# Recognizing the DEP domain of FlbA with an antibody Fv

A surface that mixes charged and nonpolar groups makes competing demands on a binder. Its hydrocarbon gains from being covered, while its carboxylates and backbone amides need new partners for the water they lose. The DEP domain of the developmental regulator FlbA from Emericella nidulans presents such a surface, with acidic and hydrophobic helical faces flanking a largely polar loop.

Target sequence: GLVGVKMARERKVGDKICANTFTGKAAVDWLMDCSTTIEPRETVLIAELFVKYGLITVLQEDRSMPQVENSLVAFQPSKNAIYAITE

Starting Fv: VH: QVQLVQSGAEVKKPGSSVKVSCKASGGTYDIVFISWVRQAPGQGLEYLGYIFTKYNVPNYNEKFKGRVTITADKSTSTAYMELSSLRSEDTAVYYCARADNRLRGPGPGKIVWGQGTMVTVSS VL: DVVMTQSPLSLPVTLGQPASISCRSSQSLLSDTGNNRLNWFQQRPGQSPRRLIYKASNRDSGVPDRFSGSGSGTDFTLKISRVEAEDVGVYYCMQNLDSPVTFGQGTKLEIK

Predicted structure:
Amino acid sequence: GLVGVKMARERKVGDKICANTFTGKAAVDWLMDCSTTIEPRETVLIAELFVKYGLITVLQEDRSMPQVENSLVAFQPSKNAIYAITE
Amino acid sequence: QVQLVQSGAEVKKPGSSVKVSCKASGGTYDIVFISWVRQAPGQGLEYLGYIFTKYNVPNYNEKFKGRVTITADKSTSTAYMELSSLRSEDTAVYYCARADNRLRGPGPGKIVWGQGTMVTVSS
Amino acid sequence: DVVMTQSPLSLPVTLGQPASISCRSSQSLLSDTGNNRLNWFQQRPGQSPRRLIYKASNRDSGVPDRFSGSGSGTDFTLKISRVEAEDVGVYYCMQNLDSPVTFGQGTKLEIK
């Protein structure tokens, strides 16, 4: 599961301090360790499924990224996109 | 246990198109990535792109964008790579490959390769 | 694109002797999890490529222990402790940290 992803213990997201968050880039790196993919963008599509099915929740989007063509849902493999495991 | 069987060799003229098939057997085809790589004679390997078969979502190496089209047909467990506006430098063996995308155990699973399809472009 | 540079490009080796192949990347392949996204492939004459090493130093399933990988960041090495006749072929490094994946030029290993 997602237990092995690198998390920040505390992170400021907007006006709140949120516990146990991770970046979109950290999620992709973790998925690369857990699955056999040739191309790193393959793990982005797996992460998009995690967002679609509510396994992870978007806390902060990276507004510097352009709209991604062929994206299934709004997942960003970015150090500036912040996620948490859905409770 | 997954096997990938590709279509046979093709000889094409410059300016035409080629469509190579890659049929998967012995496994699930619903949630997989099929990647395409080529190798010109005496040269190294070059990545073309992939397709995510669940949603038929392709992704391409920008070097080939506009000339390569990758599709999939889930009903036949077959992926296709079509390269248009062929040039002599497109002469190569074209491979499909599938990575095991099951999240289990330590380390990644195996990569399964097709046998390769020789495409010769000559006038 | 990340440029992968191998040396040597041709490697004649006497049977039973060690072989060493170098691979350098134009940027660090170290991921945020501390793993290097560097792979080694073997292509025997007339065959499809076969992955030997993933994450710079991990042998893939079924790969003999005479193959080992090492290195970090931008510099990586594949070693064969004792070359056997079946090791003839071309060896490629490949990075899968950044899209698109890119390969080295290949090192052709031949028996003298």
């Amino acid at each position: 599961g997602l237990v092995g992803v690198k998390m920040a213990r505390e992170r400021k997201v907007g006006d709140k301090i949120c516990a146990n968050t991770f970046t979109g880039k950290a999620a992709v790196d973790w998925l690369m360790d857990c699955s056999t993919t040739i191309e790193p963008r393959e793990t982005v599509l797996i992460a998009e499924l995690f967002v679609k099915y509510g396994l992870i929740t978007v806390l902060q989007e990276d507004r510097s990224m352009p709209q991604v063509e062929n994206s299934l849902v709004a997942f960003q493999p970015s150090k500036n996109a912040i996620y948490a495991i859905t409770e | 246990q997954v096997q990938l069987v590709q279509s046979g060799a093709e000889v094409k003229k410059p300016g035409s198109s080629v469509k190579v098939s890659c049929k998967a057997s012995g496994g699930t085809y619903d949630i997989v990535f099929i990647s395409w790589v080529r190798q010109a004679p005496g040269q190294g390997l070059e990545y073309l792109g992939y397709i995510f078969t669940k949603y038929n979502v392709p992704n391409y190496n920008e070097k080939f964008k506009g000339r390569v089209t990758i599709t999939a047909d889930k009903s036949t467990s077959t992926a296709y790579m079509e390269l248009s506006s062929l040039r002599s430098e497109d002469t190569a063996v074209y491979y499909c490959a599938r990575a095991d995308n099951r999240l289990r155990g330590p380390g990644p699973g195996k990569i399964v390769w097709g046998q390769g399809t020789m495409v010769t472009v000559s006038s | 694109d990340v440029v992968m540079t191998q040396s040597p490009l041709s490697l004649p080796v006497t049977l039973g002797q060690p072989a060493s192949i170098s691979c350098r990347s134009s940027q660090s392949l170290l991921s945020d999890t501390g793993n290097n996204r560097l792979n080694w492939f073997q292509q025997r004459p007339g065959q499809s490529p076969r992955r030997l090493i993933y994450k710079a130093s991990n042998r893939d399933s079924g790969v003999p222990d005479r193959f080992s990988g090492s290195g970090s960041g931008t510099d990586f090495t594949l070693k064969i402790s004792r070359v056997e006749a079946e090791d003839v072929g071309v060896y490629y490094c490949m990075q899968n940290l950044d899209s698109p994946v890119t390969f080295g030029q290949g090192t052709k290993l031949e028996i003298k």

All structures and binding outcomes described here are computed predictions, and none comes from an assay. Numbering is sequential along each chain. Binder residues carry the label VH or VL, unlabelled residues belong to the target, and all mutations are in the binder. Each trial modifies the current lead, the best design so far, beginning with the starting Fv.

## Trial 1

With VH Y55F, A99R and G109L, predicted binding is equivalent to that of the starting Fv. Without its hydroxyl, VH F55 packs against K52 instead of hydrogen-bonding to it. VH R99 forms a salt bridge with E42 and a hydrogen bond to the T36 backbone, but VH S35 loses its bond to E42, and VH position 109 its backbone bond to T36. The gains and losses may cancel. The starting Fv remains the current lead.

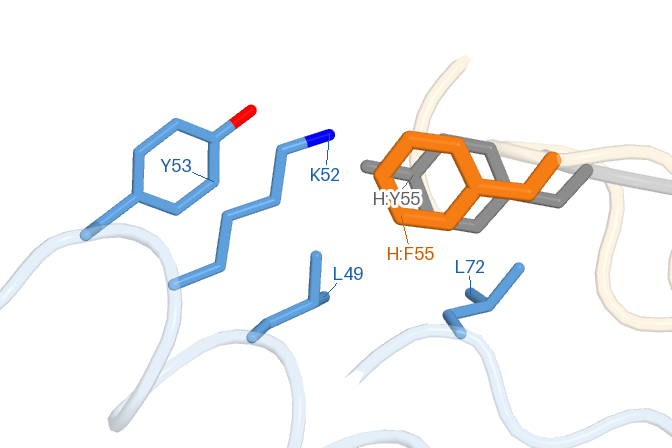
VH Y55F, with the old side chain gray, the new one orange, and target L49, K52, Y53 and L72 blue. Here and below, any dashes link polar atoms that lie close in one sampled model; the text counts only contacts that most of the models share.

## Trial 2

If VH F52L, Y55F, R104G and G107S were made, binding would be expected to improve. VH F55 gives up the hydrogen bond to K52 and lies against L49, K52, Y53 and L72, while the smaller VH L52 keeps L45 and releases L49. VH positions 104 and 107 have no steady contact before or after, but VL N96 and VL V101 gain hydrogen bonds to the target loop. A better fit on the nonpolar patch is plausible, although no single mutation can be credited. All four are carried forward.

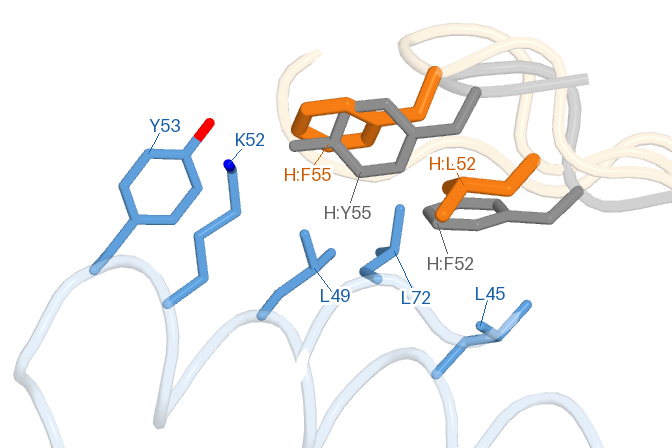
VH Y55F and F52L beside target L45, L49, K52, Y53 and L72.

## Trial 3

Introduced into the current lead, VH I34D, VH P106I and VL L97D give an improved predicted affinity. Where proline has no stable contact, VH I106 reaches W30, C34 and S35, as might suit a branched hydrocarbon beside an indole and a thiol. Neither new aspartate engages the target appreciably, although VL R37 gains a salt bridge with D29. The benefit could therefore be direct or indirect. All three mutations are kept.

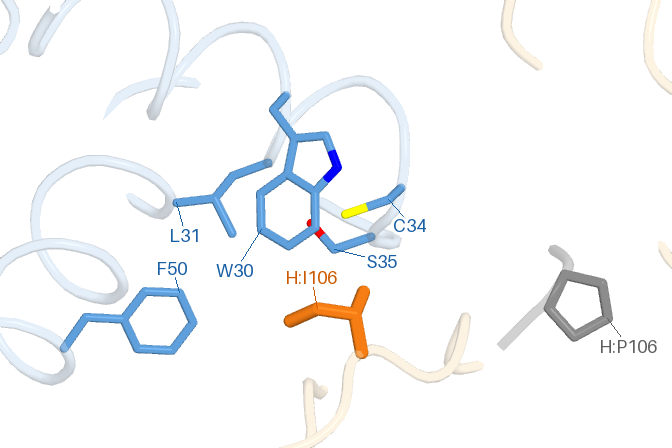
VH P106I near target W30, L31, C34, S35 and F50, with the old binder laid onto the new pose.

## Trial 4

Against the current lead, the variant with VH A99R, I106L and G109L is predicted to bind worse. VH R99 again pairs with E42, but VH L109 loses the backbone hydrogen bond to T36, and VH L106 retains only W30. VH F33 also leaves L45. The salt bridge apparently fails to repay these losses, and the mutations are dropped.

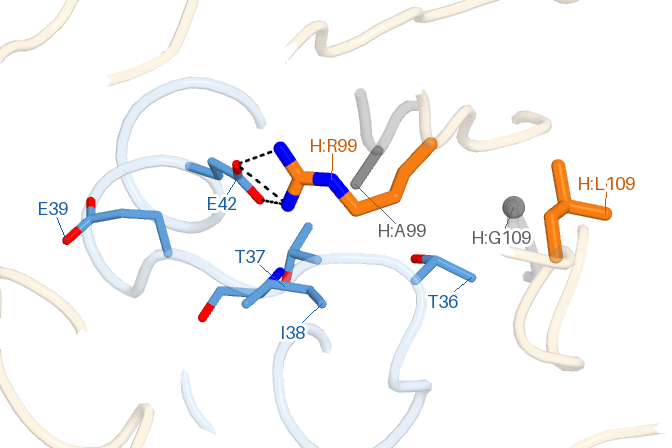
VH A99R and G109L with target T36, T37, I38, E39 and E42.

## Trial 5

Were VH Y50N, VH N101L and VL S99I made, predicted binding would be essentially untouched. The VH Y50 ring spans E39, R41, E42 and L45, whereas asparagine offers a hydrogen bond to E39. VL I99 makes the opposite trade, exchanging hydrogen bonds to E39 and R41 for packing against P40 and R41. VH L101 keeps the contact with I46. These exchanges may offset one another, and the current lead stands.

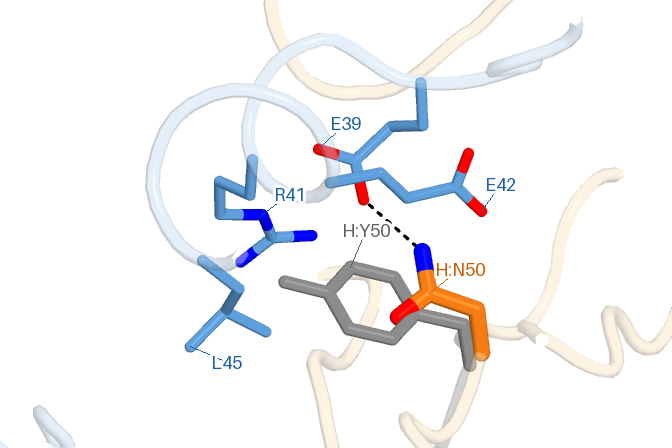
VH Y50N facing target E39, R41, E42 and L45.

## Trial 6

Placed in the binder together, VH A99H, VH G109L, VL D32G and VL V101I compromise the computed affinity. VH H99 hydrogen-bonds to E42, but VH L109 forfeits the backbone bond to T36, and VL I101 loses I38. VL G32 removes a like-charge approach to D29 at the price of salt bridges to K25 and K79. The lost polar pairings may outweigh that relief. Nothing is carried forward.

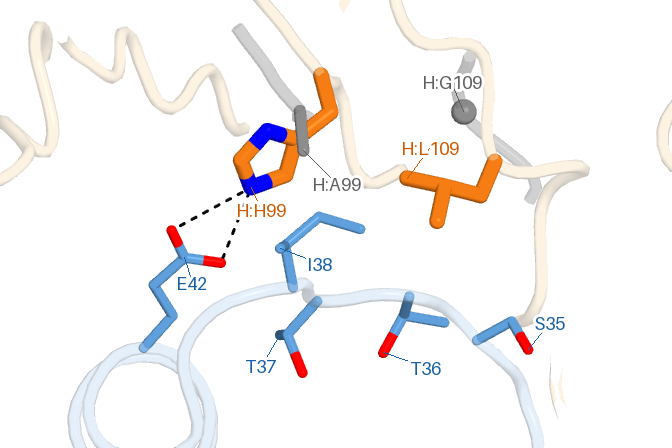
VH A99H and G109L with target S35, T36, T37, I38 and E42.

## Trial 7

For VH P58A and D100G, the comparison with the current lead predicts equivalent binding. VH position 58 has no steady contact in either form. VH G100 makes a backbone-to-backbone hydrogen bond with T36, which the aspartate only grazes, while VH I111 loses its contact there. Interactions around T36 seem to be redistributed without net gain, and the pair is not adopted.

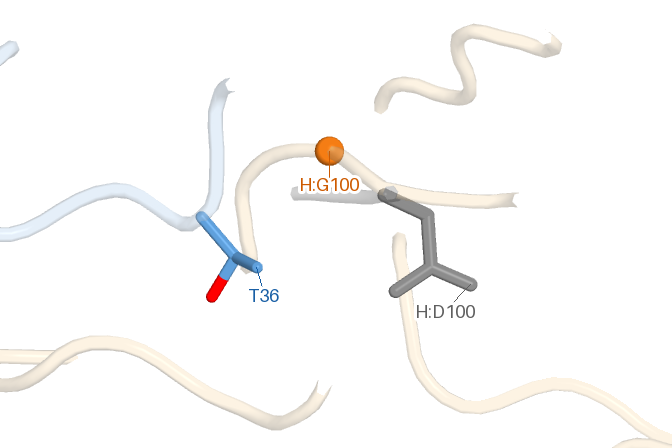
VH D100G beside target T36.

## Trial 8

If VH F33N and I106W were made, binding would be expected to suffer greatly. VH F33 covers E42, L45 and I46, whereas asparagine hydrogen-bonds to E42 and abandons both aliphatic residues. VH W106 keeps W30 but lies toward G4 and D33 instead of C34 and S35. Lost nonpolar cover, excess bulk or both could be responsible. The current lead is retained.

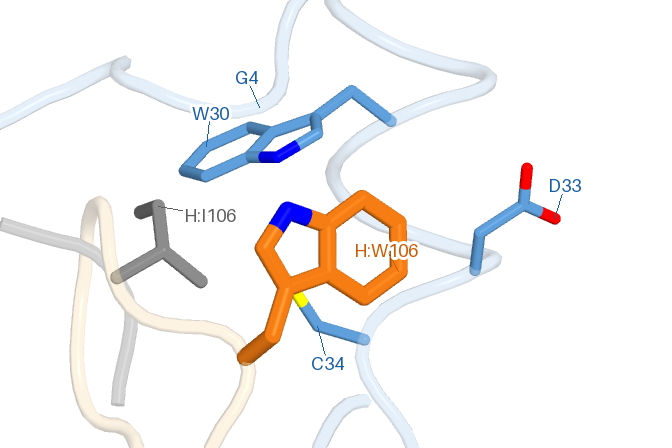
VH I106W near target G4, W30, D33 and C34, with the old binder superposed on the new pose.

## Trial 9

Introduced together, VH N59Q, VL K55Y and VL D98I give a severely compromised predicted affinity. In the current lead, VH N59 hydrogen-bonds to R41 and VL K55 to the D33 backbone, while VL D98 only brushes P40. Disturbing those bonds may matter, but the mutant cannot be placed reliably on the target, so its contacts offer no explanation. It is set aside.

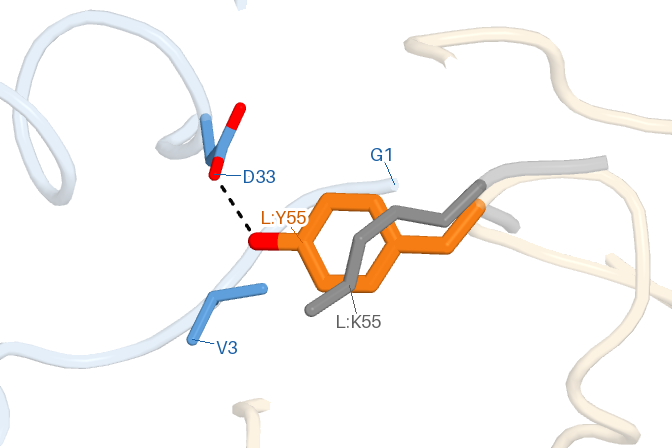
VL K55Y with target G1, V3 and D33, the old binder overlaid on the new pose.

## Trial 10

Relative to the current lead, VH P58A with I106P is predicted to bind about equally well. VH A58 scarcely reaches N70, and the restored proline gives up W30, C34 and S35. Meanwhile, VH N101 gains contact with S35 and T36, and VH L103 with S35. Neighbouring CDR-H3 residues may thus compensate, which cautions against crediting isoleucine alone for trial 3. The current lead keeps VH P58 and VH I106.

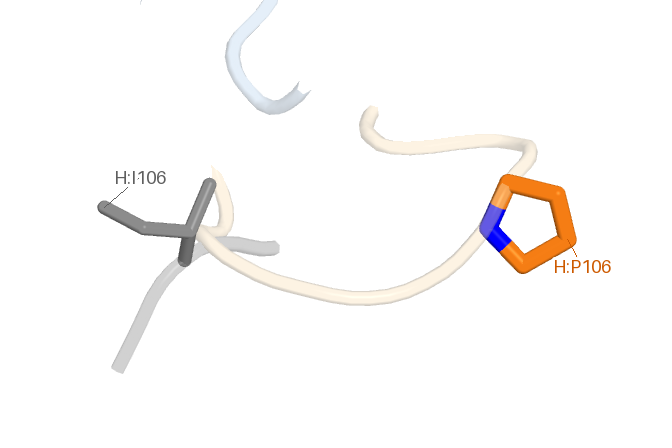
VH I106P, with the old binder laid onto the new pose and no target residue close enough to draw.

## Trial 11

Were VH L52F, VH V57T, VL N96D and VL D98H made, modelled binding would be far weaker. VH F52 adds contacts with L49 and L72, but the more polar VH T57 nearly loses L45 and L72. VL D96 loses hydrogen bonds to the T37 and I38 backbone, plausibly because a carboxylate cannot donate them as an amide can. VL H98 remains marginal. Added negative charge near an acidic surface may also contribute. All four are discarded.

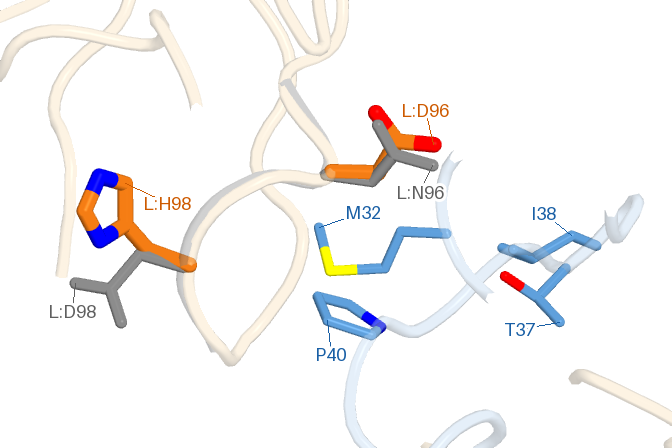
VL N96D and D98H near target M32, T37, I38 and P40.

## Trial 12

Introduced into the binder, VH N56D and D100G improve the predicted affinity. Their own contacts do not explain this, since VH position 56 has no steady partner and VH position 100 only skims T36, before and after. Elsewhere, VH I31 gains I46, VH S35 bonds to E42 and VH N101 meets T36, although VH I111 and VL N96 lose loop contacts. Glycine may let CDR-H3 resettle, but it brings no gain in trial 7, so VH N56D or the combination may matter. Both are carried forward.

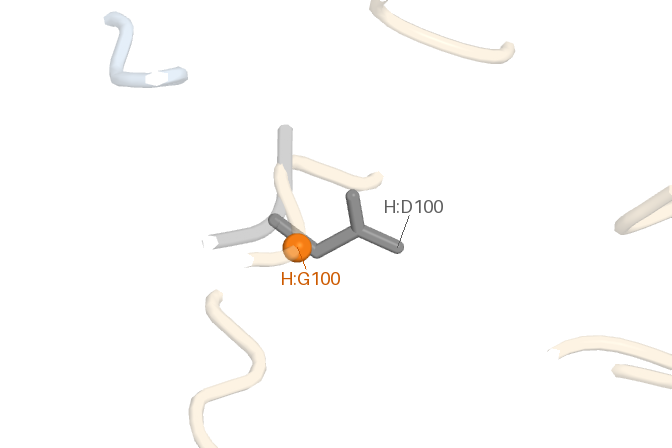
VH D100G, with no target residue near enough to be drawn.

## Trial 13

Compared with the current lead, VH G105H with VL V101M is predicted to bind far worse. VH H105 finds no lasting partner. VL V101 sits against I38 and E39, whereas methionine meets T36 and T37, and the Fv adopts a different pose. The longer side chain may not fit the original seat, or losing glycine may reshape CDR-H3. Neither mutation is kept.

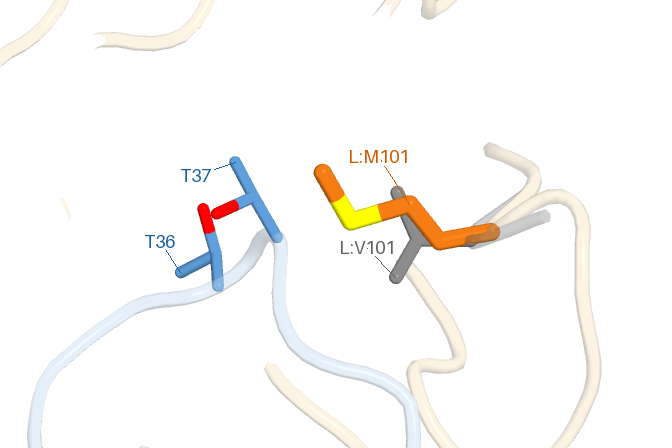
VL V101M beside target T36 and T37, with the old binder superposed on the new pose.

## Trial 14

If VH V57T, VH I106F, VH G109L and VL V101I were made, binding would be expected to weaken sharply. VH F106 keeps W30 and C34 but exchanges L31, S35 and F50 for G1, L2 and V3. VH T57 loses L45, and VH L109 the backbone bond to T36, while VL I101 preserves the valine's contacts. Several losses probably add up. The current lead is unchanged.

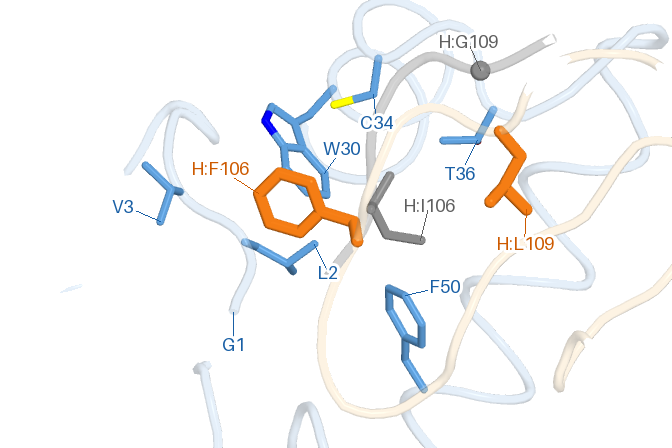
VH I106F and G109L among target G1, L2, V3, W30, C34, T36 and F50.

## Trial 15

Built into the current lead, VH V57T, A99H and P108G lower the computed affinity. VH T57 retains L45 this time, but VH G108 loses the proline's contact with C34. VH H99 hydrogen-bonds to E42 and the T36 backbone, while VH S35 loses E42 and VH Y50 loses R41. The larger side chain may gain its bonds at its neighbours' expense. The set is not adopted.

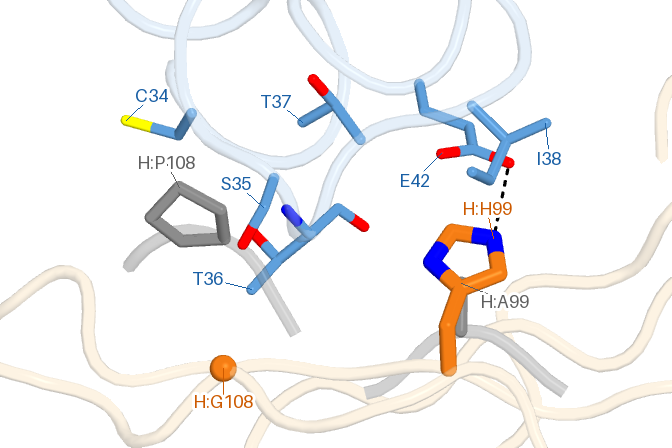
VH A99H and P108G with target C34, S35, T36, T37, I38 and E42.

## Trial 16

With VH F55I, VH K110S, VL N35R and VL P100R, predicted binding falls far below that of the current lead. The mutations remove the ring that covers L49, K52, Y53 and L72, and the amide that bonds to D33. VH K110 and VL P100 have only glancing contacts to lose. No dependable model of the complex emerges, so the cause remains unresolved, and the variant is dropped.

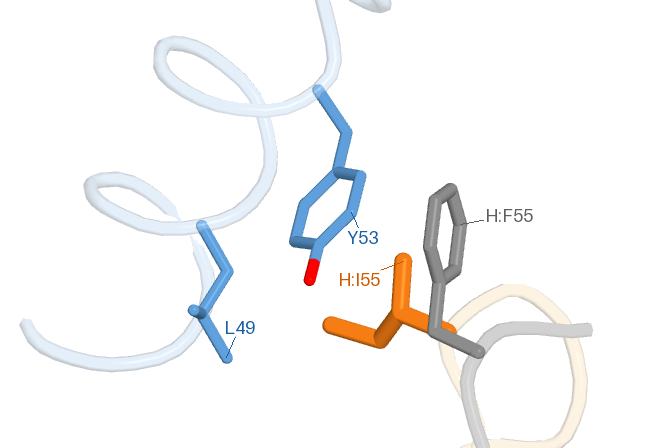
VH F55I near target L49 and Y53, with the old binder overlaid on the new pose.

## Trial 17

Were VH F55Y, VL K55R and VL S99W made, predicted binding would be severely compromised. The starting Fv accommodates VH Y55, so suspicion falls more on the replacements of VL K55, which bonds to the D33 backbone, and VL S99, which bonds to E39. Arginine or tryptophan may crowd those sites, but the mutant's placement is too uncertain to tell. The current lead stands.

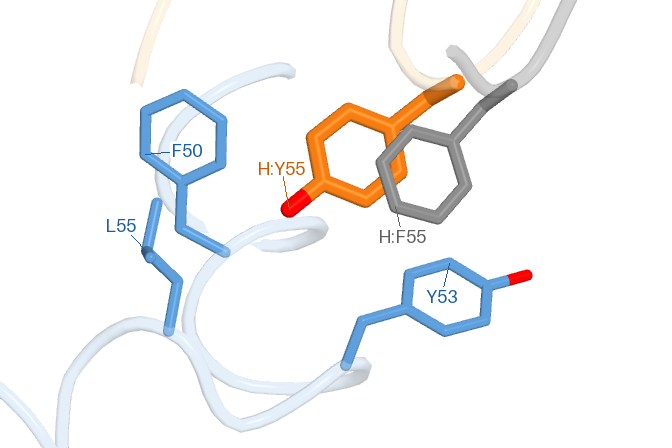
VH F55Y with target F50, Y53 and L55, the old binder laid onto the new pose.

## Trial 18

Introduced into the binder, VH F33K, VH Y50K, VL D97I and VL P100K greatly reduce the predicted affinity. Both VH rings lie against E42 and L45 in the current lead, while the VL positions are peripheral. Lysines might seem suited to the nearby glutamates, but are probably poor substitutes for aromatic cover over leucine. No trustworthy pose is available to test that inference, and the mutations are discarded.

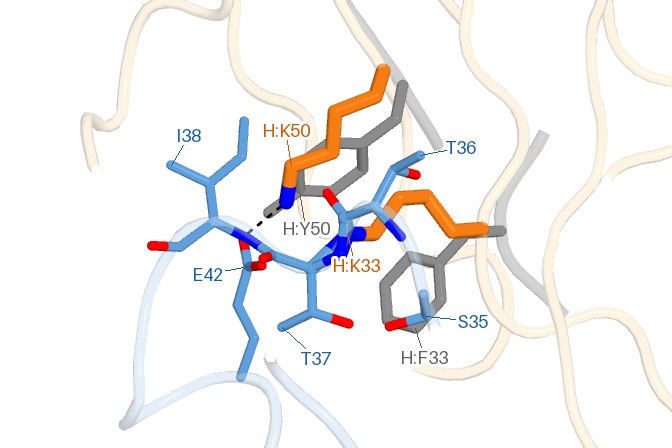
VH F33K and Y50K near target S35, T36, T37, I38 and E42, with the old binder superposed on the new pose.

## The final design and what the target asks of it

The best design is that of trial 12, which is predicted to bind far better than the starting Fv, with a confidently modelled interface. It carries VH I34D, F52L, Y55F, N56D, D100G, R104G, P106I and G107S, together with VL L97D.

Final Fv: VH: QVQLVQSGAEVKKPGSSVKVSCKASGGTYDIVFDSWVRQAPGQGLEYLGYILTKFDVPNYNEKFKGRVTITADKSTSTAYMELSSLRSEDTAVYYCARAGNRLGGISPGKIVWGQGTMVTVSS VL: DVVMTQSPLSLPVTLGQPASISCRSSQSLLSDTGNNRLNWFQQRPGQSPRRLIYKASNRDSGVPDRFSGSGSGTDFTLKISRVEAEDVGVYYCMQNDDSPVTFGQGTKLEIK

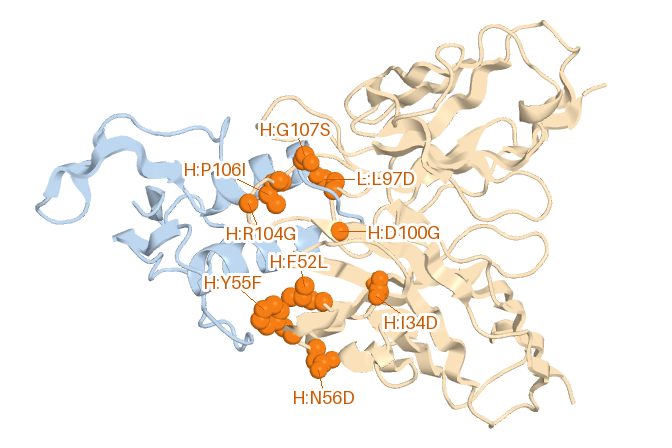
The final complex, with the target pale blue, the binder pale orange and side chains that differ from the start as orange spheres.

The predictions favor nonpolar cover for the helix bearing L45, I46, L49 and Y53, supplied by aromatic VH F33 and VH F55 and by aliphatic residues at VH positions 31, 52, 57 and 103. VH Y50 and VH I106 extend that cover, although each can be replaced without net loss in at least one combination.

Along the target loop, they favor compact residues at VH A99, VH G109 and VL V101, with CDR-H3 backbone hydrogen bonds to C34 and T36. The acidic groups take polar or basic partners: VL R37 for D29, VL T33 and VL N35 for D33, VL S99 for E39 and VH S35 for E42. VL K55 bonds to the D33 backbone, and VL D32 pairs with K25.

The predictions disfavor combinations that put polar residues at VH 33 or 57, aromatic bulk at VH 106, or a carboxylate at VL 96. Variants with larger residues at VH 99 or 109 are at best neutral, even with a new salt bridge. Because every trial combines mutations, these preferences remain inferences, and together they favor adding polar contacts only where the existing packing and backbone hydrogen bonds survive.